A tyrosine projects from a helix near the C-terminus of the target, a hemerythrin-like domain-containing protein from a Planctomycetaceae bacterium. Around it lie nonpolar side chains, with a cluster of glutamates and an exposed strand nearby. The binder is a 66-residue minibinder. All structures and changes in binding described here are predictions, not measurements.

Target sequence: MLIQTRTVTVNSAFLEEIKLLNQELWKLLETLSLECTQRLADQESCTCFCIKLTRLRDQLTTHFSLEEAFGYLDGSIGIAPRLSDRADRLRLEHAELAERIAALVDFAWTLNDRQRLKQGFRGVVREFDGFHAQLRSHERKEQMLILQAYGDDIGCGD

Starting binder sequence: DKYVSVTYDLNNPDDYVIEDSDGDEELIKYLKDKFEELGGFSKIVEKFEDPEAILFAFAYMYVKKQ

A model of the two together, with the target as the first chain:
């Protein structure tokens, strides 16, 4: 009697790309967060801050585009269709976060072009902190949704 | 060619092997721990329509943790 086996396989090339981009994204967030606790010493520092903020916008946009292209929540919805509304809201949050960082980049550059970023920095810091908190909350909600879909002791939790 | 796979006995799905194309032993251990948390791979095959989706979801969670 032959043992009957089945193999289930996932392509992990996309997962490796997501891992590398995630590491780069959080490193840049950490750097900008630290700089937000400091004063901008001169115009060169102001421009460097704007450049890093622009890189953050671009890296975040790439990060969300890859997640959406790979359908990272599709399996969870298939297992737990009751979570489909939460998954849709998380995808909408990608657009909200992308718009928020883009607006912050534009605001920071507008101040910098007028050589007023040092004077307006508190406002930029407040908005960055709000954005950063929103991003962390989004990441936690993603992990919670995945865990909820496959958890062994509960179905849909409120 | 990048992949992660689970090969299991259809009559005894808890008799399985995980392979990762890069030999990432931490990922393999993480996946085994997650399967055990759900009551074993036999429970996964019994309860869930798409075991590939579960494998992808847990591998995704692993890479997000760094």
């Amino acid at each position: 009697m032959l043992i009957q086996t089945r193999t289930v396989t996932v392509n992990s090339a996309f997962l490796e790309e997501i891992k590398l981009l995630n590491q780069e994204l959080w490193k840049l967030l950490e750097t900008l967060s630290l700089e937000c606790t400091q004063r901008l010493a001169d115009q060169e520092s102001c421009t460097c801050f704007c450049i890093k903020l622009t890189r953050l916008r671009d890296q975040l946009t790439t990060h969300f585009s890859l997640e959406e292209a790979f359908g990272y929540l599709d399996g969870s919805i298939g297992i737990a269709p009751r979570l489909s509304d939460r998954a849709d809201r998380l995808r909408l949050e990608h657009a909200e976060l992308a718009e928020r960082i883009a607006a912050l980049v534009d605001f920071a550059w507008t101040l910098n072009d007028r050589q007023r970023l040092k004077q307006g920095f508190r406002g930029v810091v407040r908005e960055f902190d709000g954005f950063h908190a929103q991003l962390r909350s989004h990441e936690r909600k993603e992990q919670m949704l995945i865990l909820q879909a496959y958890g062994d002791d509960i179905g849909c939790g409120d | 060619d990048k992949y992660v796979s689970v090969t299991y006995d259809l009559n005894n799905p808890d008799d399985y092997v995980i392979e990762d194309s890069d030999g990432d032993e931490e990922l393999i251990k993480y996946l085994k721990d997650k399967f055990e948390e759900l009551g074993g791979f036999s429970k996964i095959v019994e309860k869930f329509e798409d075991p590939e989706a579960i494998l992808f979801a847990f591998a995704y969670m692993y890479v997000k943790k760094q």

At the start, the binder's first strand pairs with the target's strand, while its third helix lies against that tyrosine, target Y150, and reaches the glutamates. Each round makes one replacement in the incumbent, the best binder so far.

If K2→R goes ahead, the incumbent is predicted to remain the better binder. K2, in the loop before the first strand, forms a backbone hydrogen bond with target S12 and rests against S12 and A13. Arginine keeps these contacts and adds hydrogen bonding to S12, so the contacts do not explain the decline.

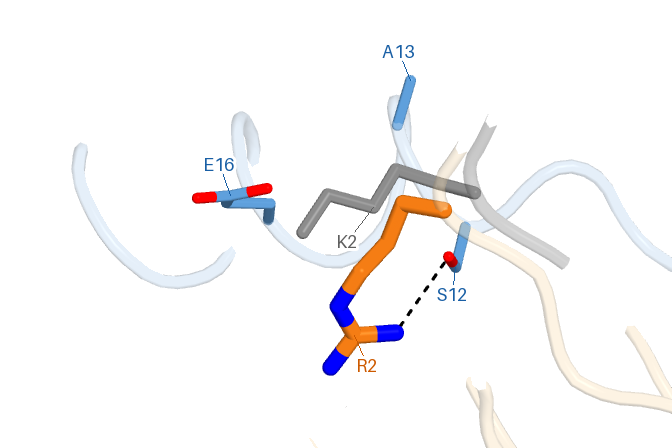
K2→R beside target S12, A13 and E16, with the old side chain gray, the new one orange and target residues blue. Each close-up shows one of several predicted models, with close polar atoms joined by dashes; the text goes by what most predictions agree on, which may be fewer bonds.

With M61→E in place, predicted binding falls. The methionine, on the third helix, lies against target I146 and L147. Glutamate trades this for a hydrogen bond to target Y72, and binder K64 loses its bond to target H63. A charged group is probably a poor substitute for nonpolar cover here.

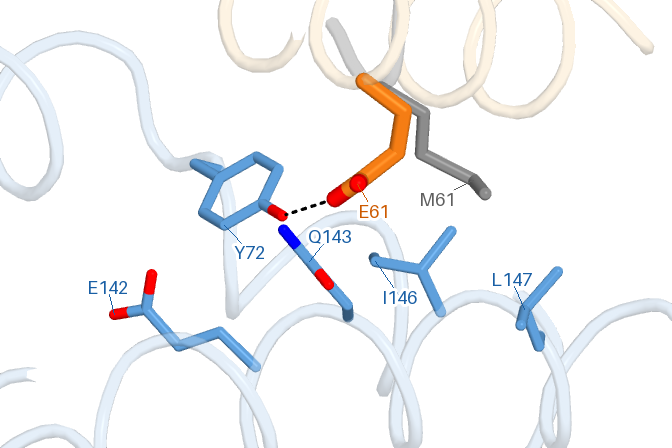
M61→E with target Y72, E142, Q143, I146 and L147.

As far as modelled binding goes, F58→Q is detrimental. This third-helix phenylalanine meets target Y150, whereas glutamine finds no lasting partner, and binder F48 also leaves target I79. The tyrosine ring seems to prefer a broad nonpolar neighbor to a flexible amide.

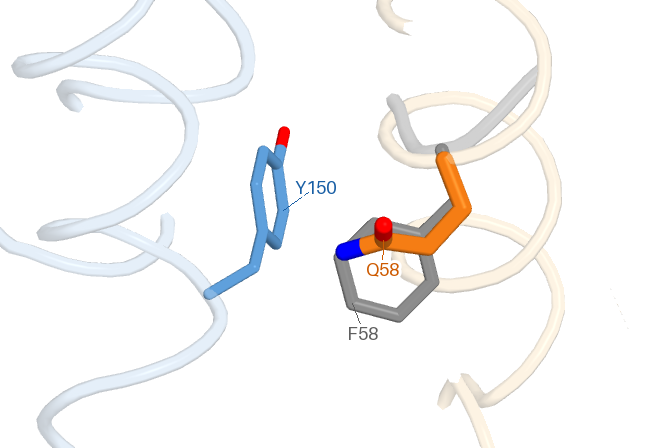
F58→Q next to target Y150.

Taken on its own, V63→E appears to disfavor binding in the prediction. Near the end of the third helix, both side chains touch target L15 and K19, but glutamate forms no salt bridge with the lysine, and the bond from binder K64 to target H63 disappears. Placing an unpaired charge beside leucine may be the cost.

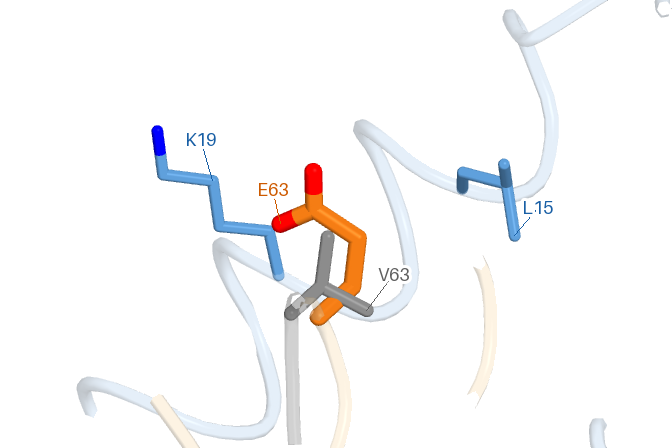
V63→E with target L15 and K19.

If S21→E is made, the incumbent is expected to stay far ahead. This loop serine only grazes target S12, yet the variant cannot be placed reliably on the target. So faint a contact explains little, though extra negative charge may be unwelcome where binder D22 already sits near target E16.

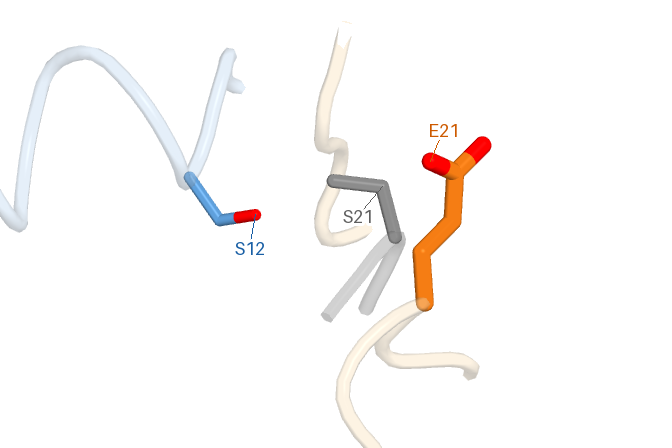
S21→E near target S12.

With K64→Y in place, computed binding falls sharply. From the third helix, the lysine forms salt bridges with target E67, E139 and E142 and a hydrogen bond with H63. The tyrosine variant has no dependable bound arrangement, which suggests that this acidic cluster needs a positive partner.

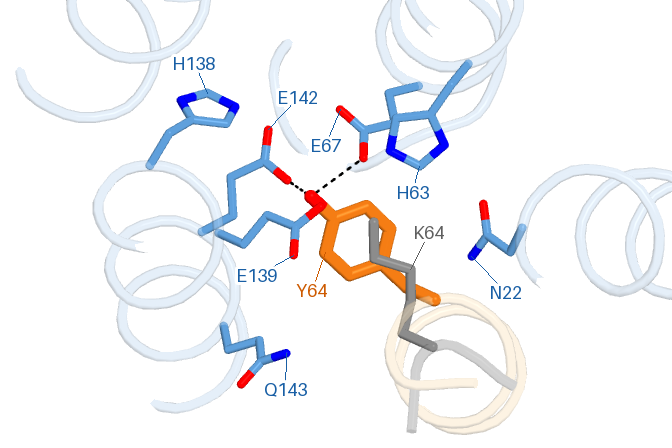
K64→Y among target H63, E67, E139, E142 and their neighbors.

For predicted binding, S5→Y is detrimental. Serine in the first strand touches target T9. Tyrosine reaches T7 as well, and binder K2 and Y3 pick up contacts nearby. These additions do not account for the result, but they show that a wider footprint need not be a better one.

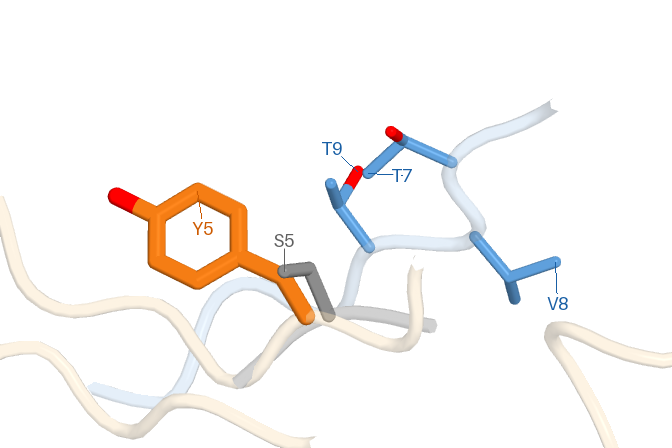
S5→Y over target T7, V8 and T9.

Taken alone, D50→W appears to disfavor modelled binding. Neither side chain holds a contact with the target from this loop, and the only gain is between binder F56 and target F70. The cause may lie within the binder, since aspartate often caps the start of a helix and this one precedes the third.

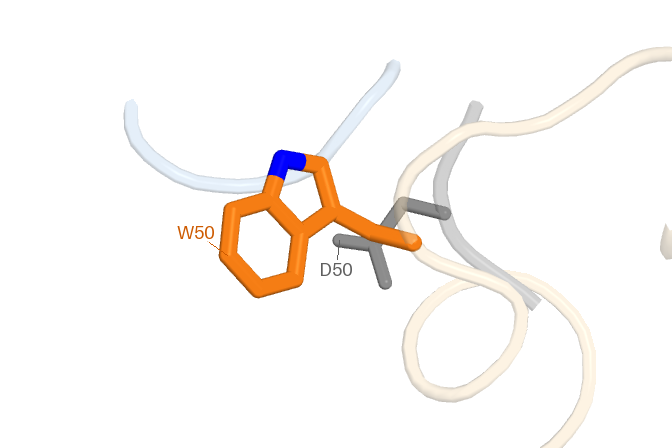
D50→W, with no target residue close enough to be drawn.

If K2→P goes ahead, the incumbent is predicted to be outperformed by a wide margin. Proline retains the contacts with target S12 and A13, adds a backbone hydrogen bond to S12 and leans on E16. Elsewhere, binder D24 forms a salt bridge with target K19, and binder K47 reaches target D153 and I154. Since arginine also added bonding to S12 without benefit, the advantage plausibly comes from a ring that stiffens the approach to the strand. P2 is carried forward.

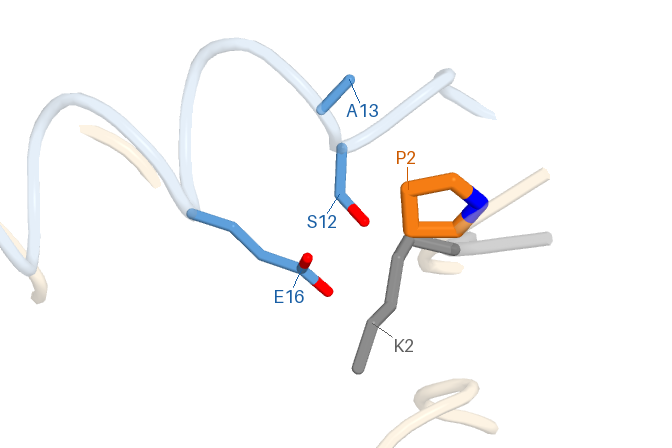
K2→P beside target S12, A13 and E16.

With F56→H in place, predicted binding drops steeply. In the new incumbent, this third-helix phenylalanine nestles among target F14, L15, F70 and Y72. Histidine touches V10 and hydrogen-bonds to Y72 but gives up the rest, and the salt bridge from binder D24 is lost. A smaller, polar ring probably fills this hydrophobic pocket poorly.

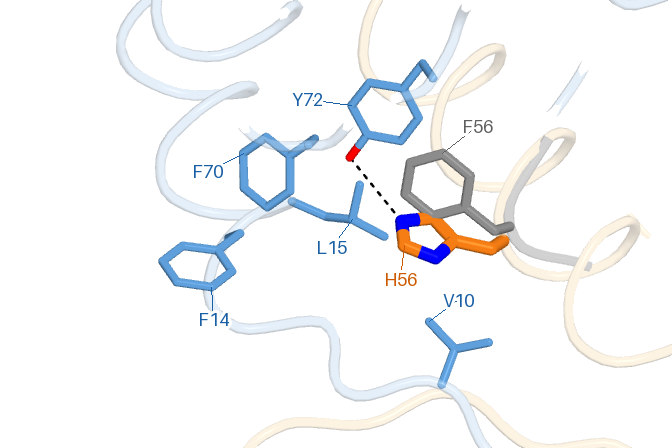
F56→H among target V10, F14, L15, F70 and Y72.

As far as computed binding goes, L38→W is strongly detrimental. The leucine, on the first helix, touches target I154, while tryptophan meets Y150 instead. Binder F48, A53 and F56 lose contacts with target I79, Y150 and F14, respectively, suggesting that the bulky indole displaces the surrounding surface.

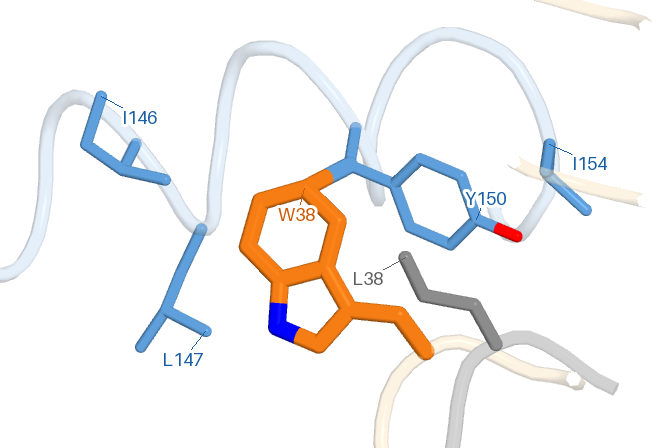
L38→W with target I146, L147, Y150 and I154.

On its own, F48→K appears to disfavor binding strongly in the model. From the loop before the third helix, phenylalanine covers target I79 and I154. Lysine settles on neither, and the backbone of binder A53 loses its hydrogen bond to target Y150. These isoleucines likely need a nonpolar partner.

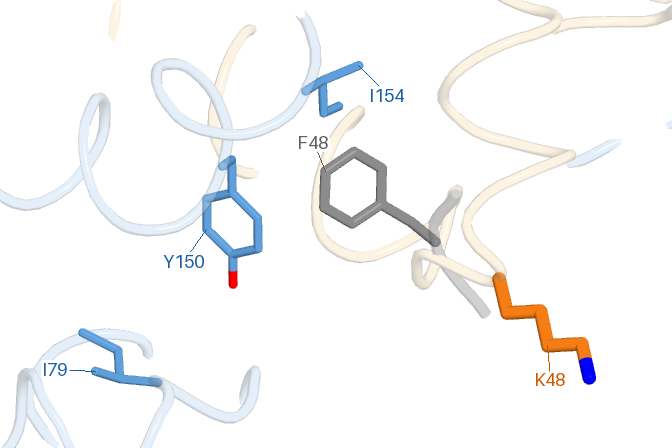
F48→K with target I79, Y150 and I154.

If L55→N is made, the incumbent is expected to remain much the better binder. L55, on the third helix, presses against V10 of the target's strand, and with asparagine no trustworthy complex emerges. A short amide presumably cannot supply the hydrophobic seal between helix and strand.

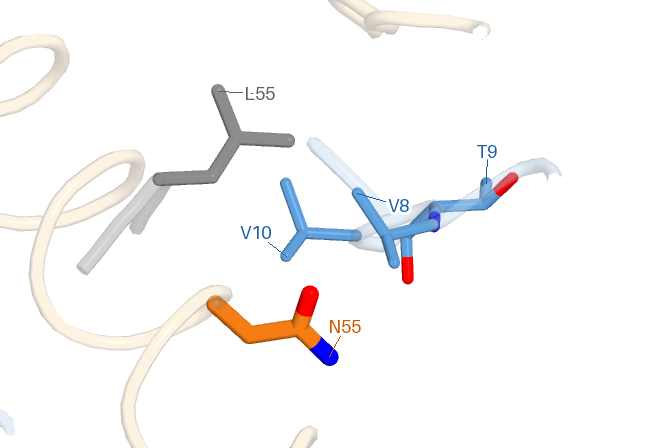
L55→N, with the variant laid onto the earlier design's pose, beside target V8, T9 and V10.

With Y60→N in place, modelled binding falls heavily. This third-helix tyrosine lies among target F14, L15, Y72 and I146 while hydrogen-bonding to E67. The variant's position on the target is uncertain. Asparagine is probably too short and polar to bridge the nonpolar surface and the glutamate.

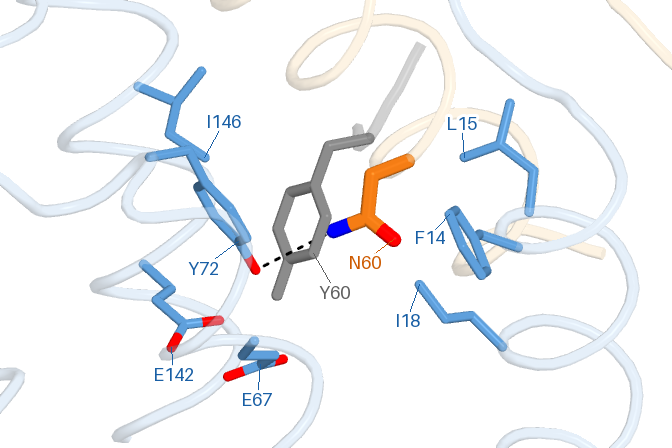
Y60→N among target F14, L15, E67, Y72, I146 and their neighbors.

In terms of predicted binding, M61→S is detrimental. Serine hydrogen-bonds to target Q143 but abandons I146 and L147. As with glutamate at this position, new polar bonding does not seem to repay the lost nonpolar contact.

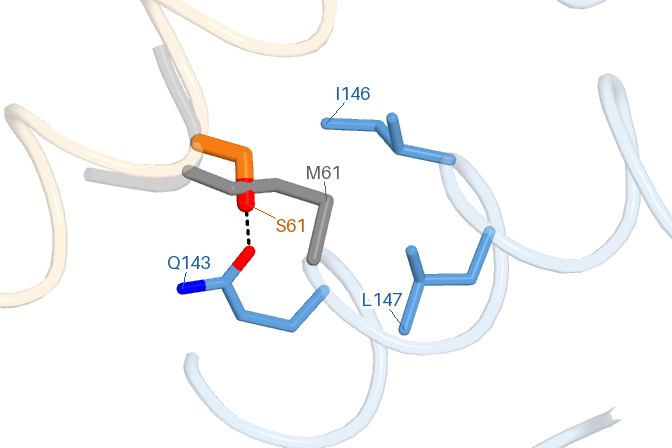
M61→S with target Q143, I146 and L147.

Taken on its own, F48→V appears to favor binding in the prediction. Valine keeps the loop's contact with target I79 and releases I154. Binder A53 now touches target G75, and the hydrogen bonding of binder Y60 extends to target E142, although binder K64 loses its salt bridge there and some contact with target V8 goes. Set beside lysine, this suggests that nonpolar character matters more than size, and that a compact side chain lets the helix settle differently. V48 is carried forward.

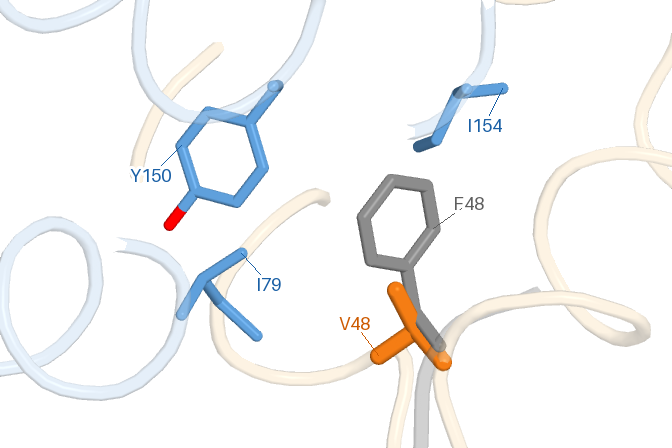
F48→V with target I79, Y150 and I154.

The best design overall combines K2→P and F48→V. It is predicted to bind far better than the starting design, and its interface is modelled with confidence.

Final binder sequence: DPYVSVTYDLNNPDDYVIEDSDGDEELIKYLKDKFEELGGFSKIVEKVEDPEAILFAFAYMYVKKQ

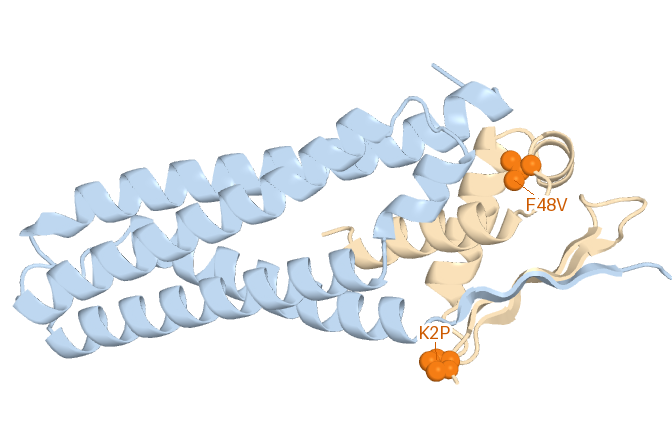
The final complex, with the target pale blue, the binder pale orange and side chains that differ from the start shown as orange spheres.

The predictions favor a binder that pairs backbone to backbone along target Q4 to S12, with proline at binder position 2, and lays a largely nonpolar helix alongside. On that helix they favor leucine at 55 against target V10, phenylalanine at 56 in the pocket around target F14 and F70, phenylalanine at 58 on target Y150, and methionine at 61 over target I146 and L147. Binder Y60 offers both a ring and a hydroxyl, while binder K64 supplies positive charge to target E67 and E139. Near target I79 and I154, moderate nonpolar side chains are preferred, valine at binder position 48 and leucine at 38.

The predictions disfavor polar or charged replacements at these hydrophobic positions, loss of the lysine at 64, glutamate at 21 or 63, and large aromatics at 5, 38 or 50. Extra hydrogen bonds or contacts are not enough by themselves, particularly when nonpolar packing is given up to obtain them.